# Designing a nanobody against an SH3-like domain

The target is an SH3-like domain-containing protein from Actinophytocola sp., and the sequence shown may be just one domain of it.

Target sequence: MTLEPGLAVRTRLHSASGHTRLPIYVRGRPGTVHALRGHFPFPDELARHGRAEPQALYCVRFLATDLWGPDAGEHRVYLDLFESYLEIEG

The binder is a 117-residue nanobody with this starting sequence: QVQLQESGGGLVQPGGSLRLSCAASGSISNSYLIGWYRQAPGKQREPVAISDSEGETDYAEPVKGRFTISRDNAQNKVYLQMNSLKPEDTAVYYCWLERRRTGRNSWGQGTQVTVSS

This is the structural model for those sequences.
Amino acid sequence: MTLEPGLAVRTRLHSASGHTRLPIYVRGRPGTVHALRGHFPFPDELARHGRAEPQALYCVRFLATDLWGPDAGEHRVYLDLFESYLEIEG
Amino acid sequence: QVQLQESGGGLVQPGGSLRLSCAASGSISNSYLIGWYRQAPGKQREPVAISDSEGETDYAEPVKGRFTISRDNAQNKVYLQMNSLKPEDTAVYYCWLERRRTGRNSWGQGTQVTVSS
């Protein structure tokens, strides 16, 4: 299923494989899908098996205050995140 | 809104240990996430330990193996056990919790941890 721009998502604490490439400040955080970047080999699988089926890579928007607390400023942070790192928020 | 109050900070020598406590004014069993952030002088506040409602935990790389987050739902307390402390751990430590995506994040006032000879 393709995630549409504007969809509310939340990052997982860990990827489905149990390994994570995410910095801690973006784990378990609410965000909004901004855009689909394309499909690319998933790095966790590639590192484990030397190959990976392509997985959707999304640009996800976060509020800085949701990442670092009330004094973080009013800017937004955009990160490219593989689908395996995301959950749909309700 | 839940109010949070940290305690247990202080001055400790390198290699020492501290246990931070966070008392919540209400139930923490409904928390989506709980955790600890820290802020060193001149730096942005950053997370150091998080725990979700399923009991999964994660830690910032510099503290893995040295810090342990835990909770006592019956007493509405969150803890951070800090072992093998280094001068780089010197910071104000903040307790926080989030009840749900659309709910409020609650932050404590912070407790100072200083690691120095």

The site spans target strands (including Arg10, Gly28, Arg29, Pro30 and Glu87), helices (Ile24, Tyr25 and Thr65 to Trp68) and loops (including Leu13, His14, Arg27, Pro70 and Glu89). All structures and binding effects here come from computation, and none has been measured.

Numbering is sequential along each chain and follows no antibody scheme. Every swap is in the binder, and each variant is compared with the baseline, the best design so far. The first baseline is the starting nanobody, which has no reliable predicted placement on the target.

1. Given p.Ile50Val, the variant is expected to fall short of the baseline in binding the target. The swap removes one carbon from a branched, hydrophobic CDR2 side chain. Neither design docks convincingly, so contacts cannot explain the difference.

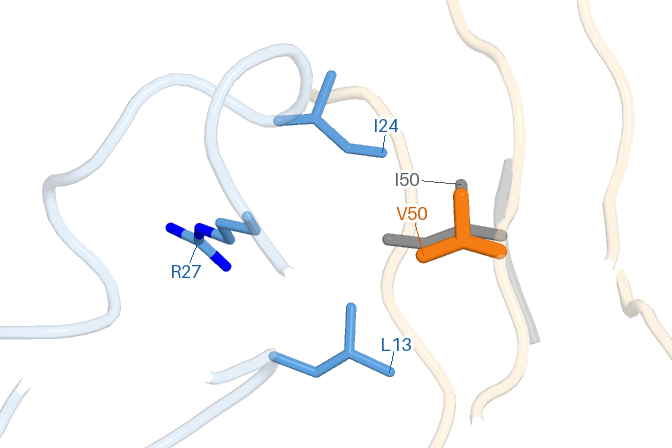
The p.Ile50Val swap near target Leu13, Ile24 and Arg27, with the old side chain gray, the new one orange and target residues blue. The close-ups each come from a single predicted structure, whose polar contacts are dashed; the discussion ignores those that don't recur across predictions.

2. My prediction is that p.Ile50Pro/p.Tyr59Arg weakens binding. Proline constrains the CDR2 backbone, while arginine puts a positive charge in place of an aromatic ring. The placement stays uncertain, and neither swap can be blamed alone.

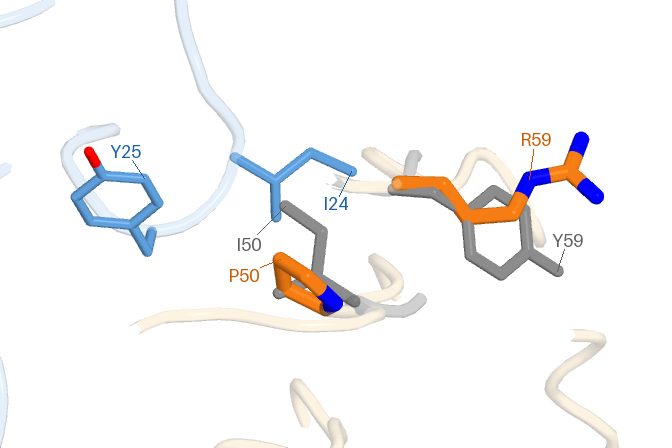
The p.Ile50Pro/p.Tyr59Arg swaps with target Ile24 and Tyr25.

3. Summary for p.Tyr32Gln/p.Glu98Tyr: a predicted setback. CDR1 loses an aromatic ring, and CDR3 gains one at the expense of a negative charge. No dependable interface emerges to show why this hurts.

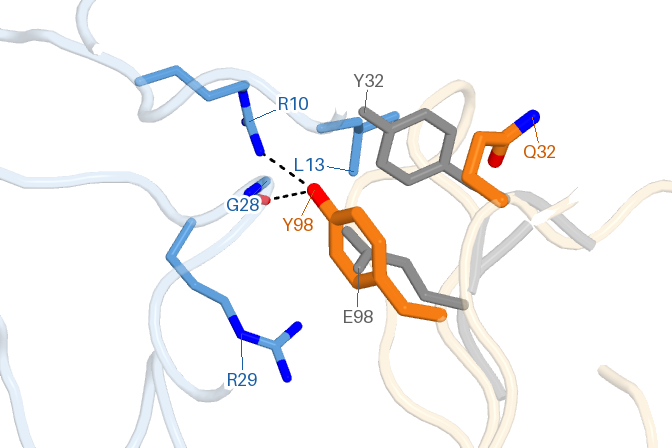
The p.Tyr32Gln/p.Glu98Tyr swaps with target Arg10, Leu13, Gly28 and Arg29.

4. Should the binder carry p.Asn30Ser/p.Arg99Asp, its predicted affinity for the target will fall. The pair shortens a polar CDR1 side chain and reverses a CDR3 charge, without settling where the nanobody sits.

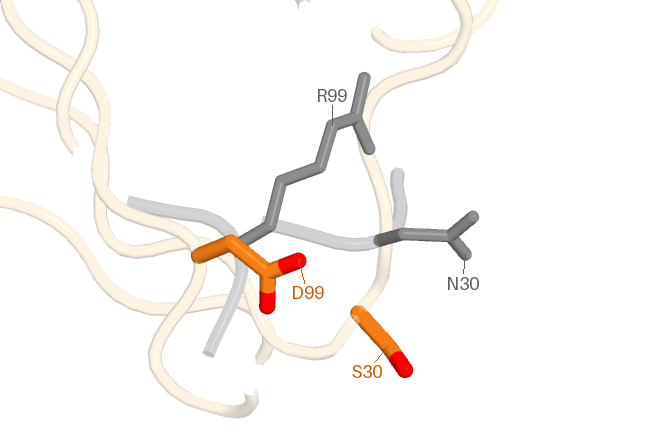
The p.Asn30Ser/p.Arg99Asp swaps, with no target residue near enough to draw.

5. The p.Leu33Asn/p.Asp58Tyr variant is modelled as a worse binder than the baseline. A hydrophobic CDR1 position turns polar, and a small CDR2 acid becomes a bulky aromatic. Again there are no trustworthy contacts to interpret.

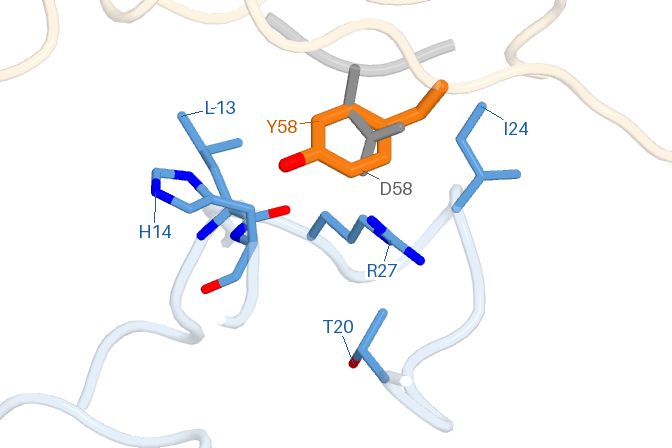
The p.Asp58Tyr swap with target Leu13, His14, Ile24 and Arg27.

6. Here p.Ile50Val/p.Asp58Gly lowers predicted binding. Both CDR2 side chains shrink, and the docking remains unresolved. Valine already fared worse alone, so this says little about glycine at 58.

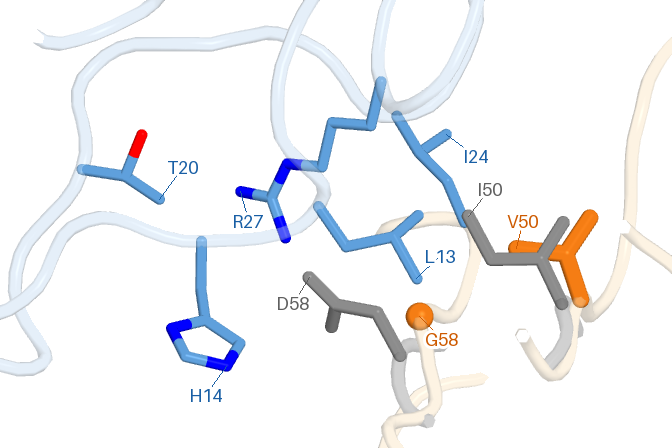
The p.Ile50Val/p.Asp58Gly swaps with target Leu13, His14, Ile24 and Arg27.

7. Given p.Glu56Leu, the variant is expected to bind less well than the baseline. Trading a CDR2 acid for a hydrophobic side chain yields no credible placement, leaving the cause open.

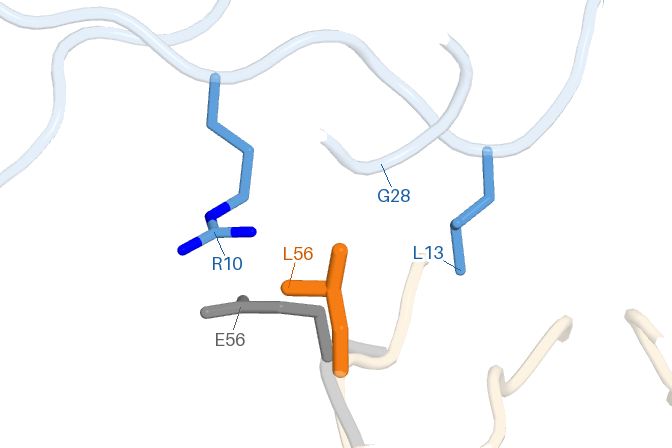
The p.Glu56Leu swap with target Arg10, Leu13 and Gly28.

8. The prediction is that p.Leu33Asp weakens binding. Both polar replacements at this CDR1 position have now fared worse, which may reflect a need for hydrophobic bulk, though no reliable structure confirms it. The starting sequence remains the baseline.

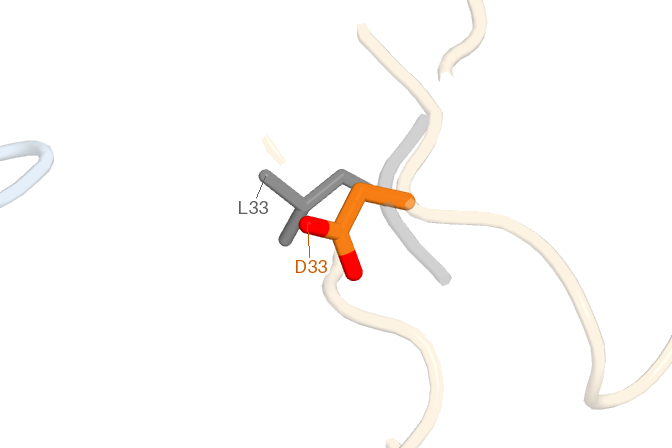
The p.Leu33Asp swap, with no target residue within drawing range.

9. Summary for p.Tyr32Arg/p.Asp58Gly: a predicted improvement. The nanobody now takes a well-defined position. In CDR1, Arg32 lies against target Arg10 despite their like charges. Arginines can stack their flat ends, and nearby target acids may offset the repulsion. In CDR2, Gly58 only grazes target Ile24 and Arg27, so losing the side chain may allow a closer approach. The credit cannot be divided, and both swaps enter the baseline.

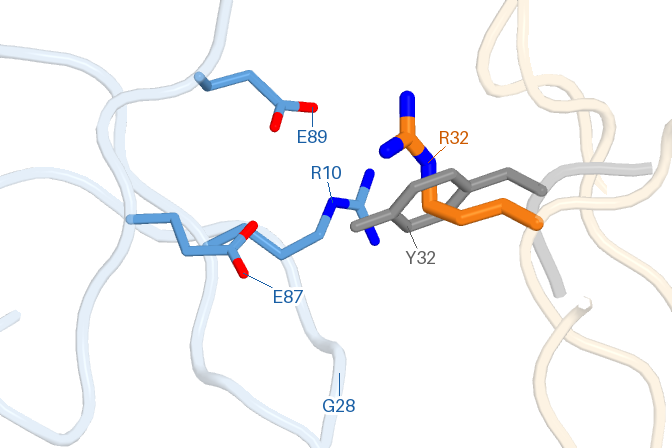
The p.Tyr32Arg swap with target Arg10, Gly28, Glu87 and Glu89.

10. Should the binder carry p.Tyr59Trp, its predicted affinity will fall sharply. Tyr59 in CDR2 only brushes target Ile24, yet with tryptophan the whole placement becomes unreliable. That light contact hardly explains the loss, although the larger ring may be difficult to accommodate.

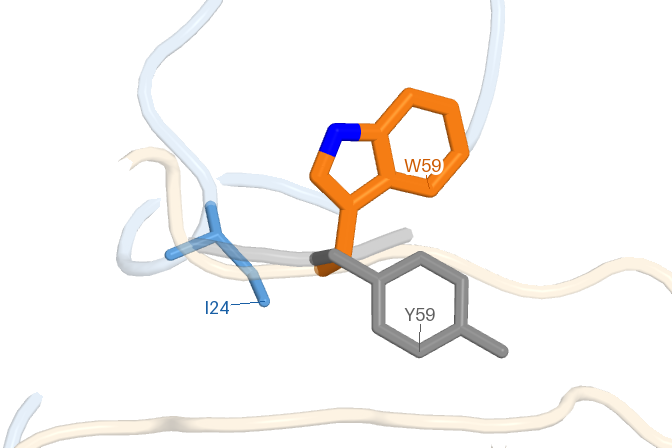
The p.Tyr59Trp swap with target Ile24.

11. The p.Arg32Leu/p.Thr57Leu variant is modelled as a far worse binder than the baseline. Arg32 rests on target Arg10, while Thr57 in CDR2 lightly meets target Leu13 and His14. With two leucines, no firm docking survives. Leucine seems a poor match for the charged surface around Arg10, but either swap could be responsible.

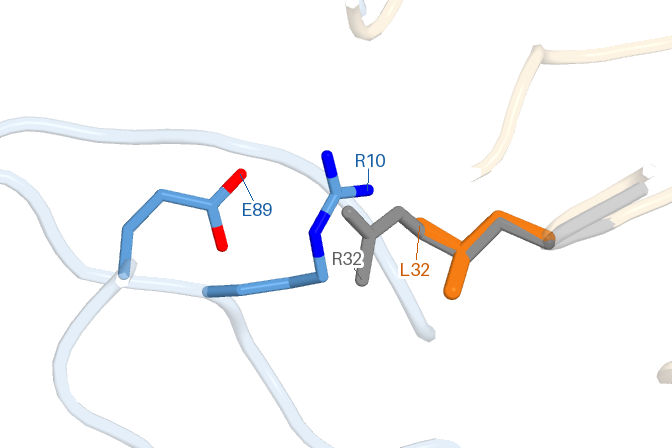
The p.Arg32Leu swap with target Arg10 and Glu89.

12. Here p.Asp52Thr greatly lowers predicted binding. Asp52 in CDR2 sits against target Leu13, and this swap alone leaves the complex ill-defined. Threonine branches right beside the backbone, so its shape may not suit the space.

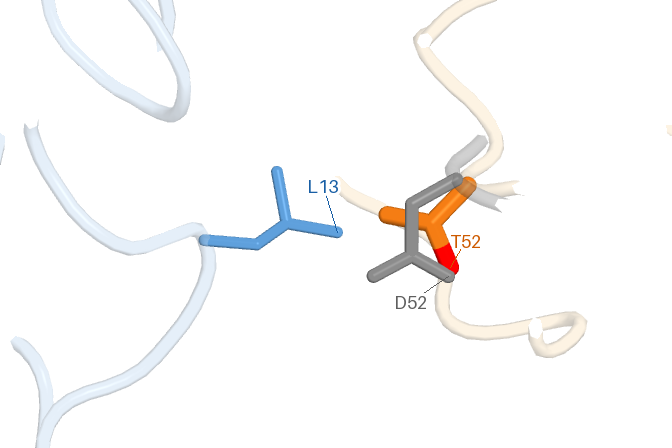
The p.Asp52Thr swap with target Leu13.

13. Given p.Arg32Gln/p.Gly58Tyr, the variant is expected to fall far short of the baseline. Glutamine removes the charged group beside target Arg10, and tyrosine adds a large ring where glycine skims target Ile24 and Arg27. Crowding or the lost arginine could each account for the now uncertain placement.

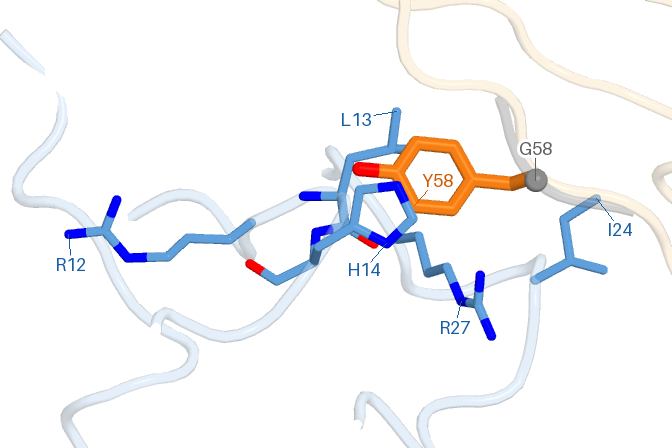
The p.Gly58Tyr swap with target Leu13, His14, Ile24 and Arg27.

14. My prediction is that p.Arg32Glu/p.Ile50Val weakens binding severely. Glutamate might seem a natural partner for target Arg10, but it would also approach the acids beside it. Valine trims Ile50, which nestles against target Leu13, Ile24 and Arg27, and has fared worse alone before. The pair gives no dependable complex, so the charge reversal cannot be judged separately.

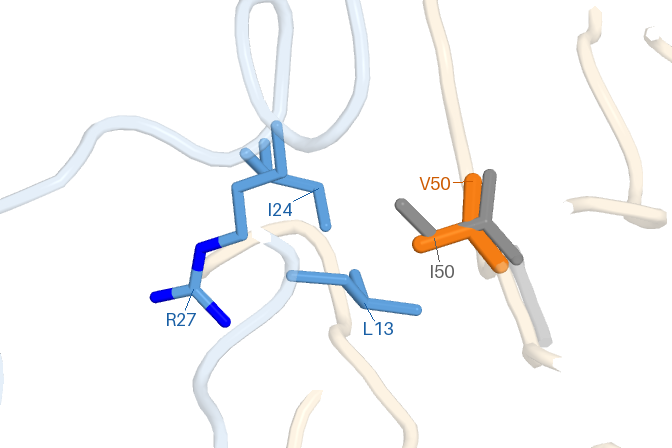
The p.Ile50Val swap with target Leu13, Ile24 and Arg27.

15. Summary for p.Asp52Leu/p.Glu98Gln: a large predicted setback. Leucine replaces the small polar side chain against target Leu13, and glutamine removes the charge behind Glu98's salt bridge to target Arg10. The docking becomes doubtful, and the two effects cannot be told apart.

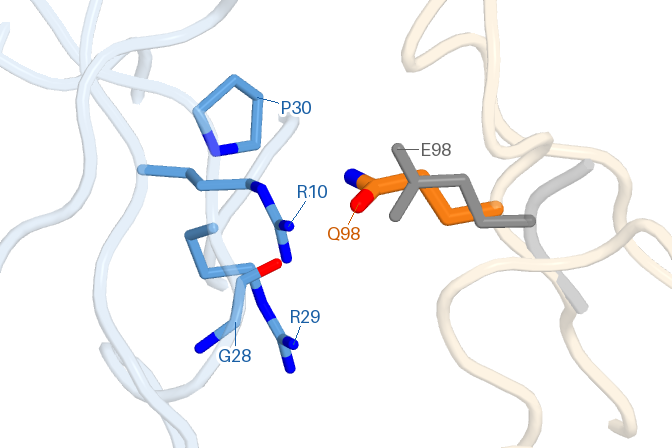
The p.Glu98Gln swap with target Arg10, Gly28, Arg29 and Pro30.

16. Should the binder carry p.Leu33Ile/p.Asp52Asn, its predicted affinity will rise. Ile33 keeps leucine's contact with target Gly28, and Asn52 keeps aspartate's with target Leu13. Unlike threonine or leucine, asparagine closely preserves aspartate's shape and polarity, and being neutral may suit a hydrophobic neighbour. Elsewhere, binder Glu56 loses a hydrogen bond to target His14, while binder Lys64 no longer sits near the like charge of target Arg27. Neither swap is tested alone, and both join the baseline.

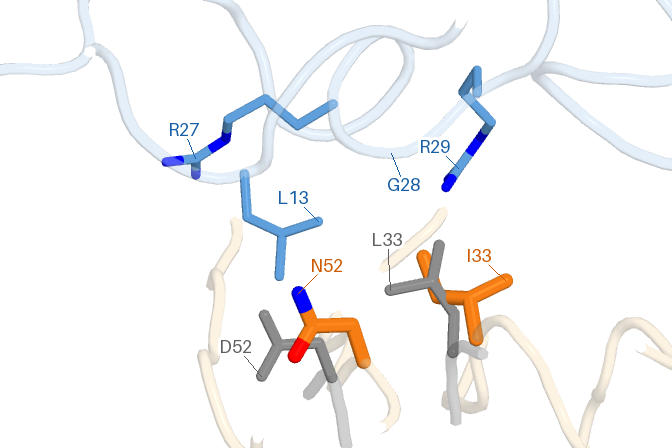
The p.Leu33Ile/p.Asp52Asn swaps with target Leu13, Arg27, Gly28 and Arg29.

17. The p.Ile50Asp/p.Asn52Lys variant is modelled as a much poorer binder than the baseline. Both original residues touch target Leu13, and Ile50 also reaches target Ile24 and Arg27. With the swaps, no convincing placement remains. Burying these charges against a largely hydrophobic patch is probably costly, even with Arg27 nearby.

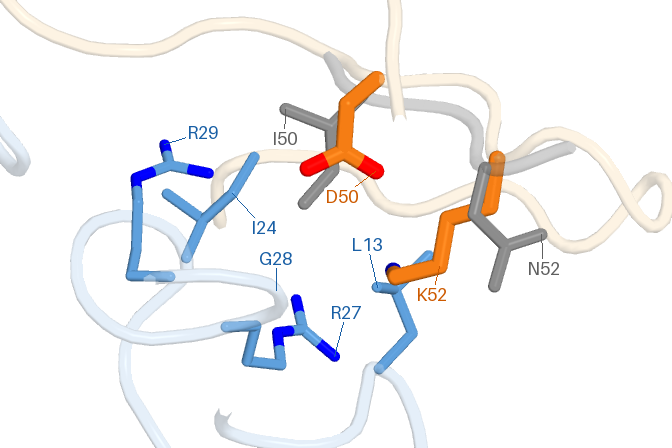
The p.Ile50Asp/p.Asn52Lys swaps with target Leu13, Ile24 and Arg27.

18. Here p.Arg32Asp/p.Trp96Phe lowers predicted binding steeply. In the baseline, Arg32 lies on target Arg10 and forms a salt bridge with target Glu89, which aspartate would tend to repel. Trp96 in CDR3 rests on target Arg29, and phenylalanine offers a smaller ring. Either change could explain why the complex loses definition.

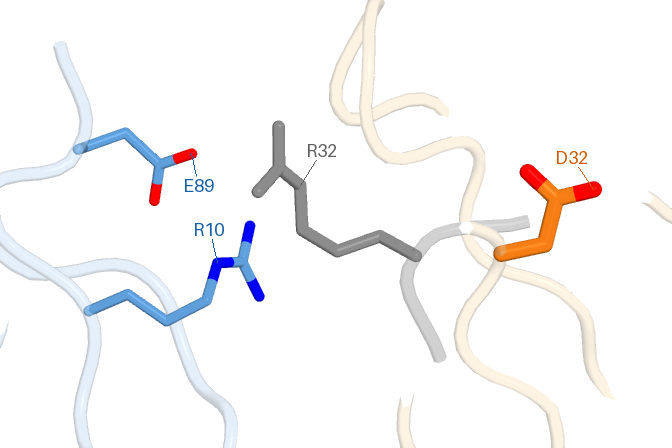
The p.Arg32Asp swap with target Arg10 and Glu89.

19. Given p.Glu98Gly, the variant is expected to surpass the baseline by a wide margin. This CDR3 position gives up its salt bridge to target Arg10, and glycine makes no lasting target contact. Other residues gain: binder Arg32 adds a salt bridge to target Glu87, and binder Arg99 forms a backbone hydrogen bond with target Arg10 and settles against target Pro30. Glycine's small size and flexibility probably let the loop seat better, something the earlier tyrosine and glutamine would not offer. A salt bridge can thus be worth less than the arrangement it prevents. The swap is kept.

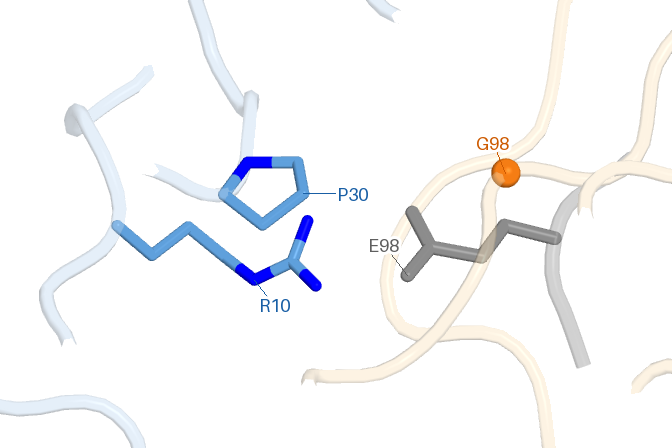
The p.Glu98Gly swap with target Arg10 and Pro30.

The best design overall carries p.Tyr32Arg/p.Leu33Ile/p.Asp52Asn/p.Asp58Gly/p.Glu98Gly. It is predicted to bind far better than the start, with a confidently modelled interface.

Final sequence: QVQLQESGGGLVQPGGSLRLSCAASGSISNSRIIGWYRQAPGKQREPVAISNSEGETGYAEPVKGRFTISRDNAQNKVYLQMNSLKPEDTAVYYCWLGRRRTGRNSWGQGTQVTVSS

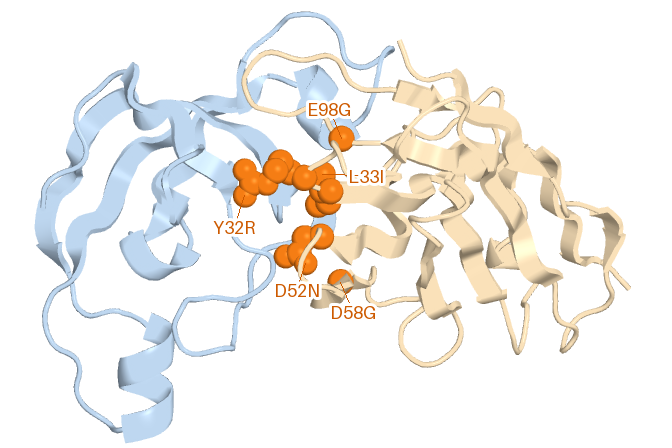
The final complex, with the target pale blue, the binder pale orange and side chains that differ from the start as orange spheres.

What does this target want? Around its Arg10, Glu87 and Glu89, the predictions favor arginine at binder position 32, which reaches both acids, although every swap there came paired with another. They favor glycine at 98, beside a CDR3 whose Arg99 forms a salt bridge with target Asp66. Binder Asn105 hydrogen-bonds to the same acid, and binder Arg101 makes a backbone hydrogen bond with target Glu89.

Around target Leu13, Ile24, Arg27 and Gly28, the predictions favor hydrophobic isoleucines at binder positions 33 and 50, compact polar asparagine at 52 and glycine at 58. Binder Glu56 and Thr57 meet target His14.

The modelled interface also draws on residues never varied alone, or at all. Binder Trp96 covers target Arg29. In the framework, Tyr37 hydrogen-bonds to target Arg29 and the Leu67 backbone, Gln44 touches target Trp68, Pro47 lies on target Ile24 and Tyr25, and Arg45 and Trp107 meet target Pro70.

The single swaps argue against aspartate at binder position 33, valine at 50, threonine at 52, leucine at 56 and tryptophan at 59. Less directly, the paired predictions disfavor replacing Arg32, adding bulk at 58, or putting Asp50 and Lys52 against the hydrophobic patch.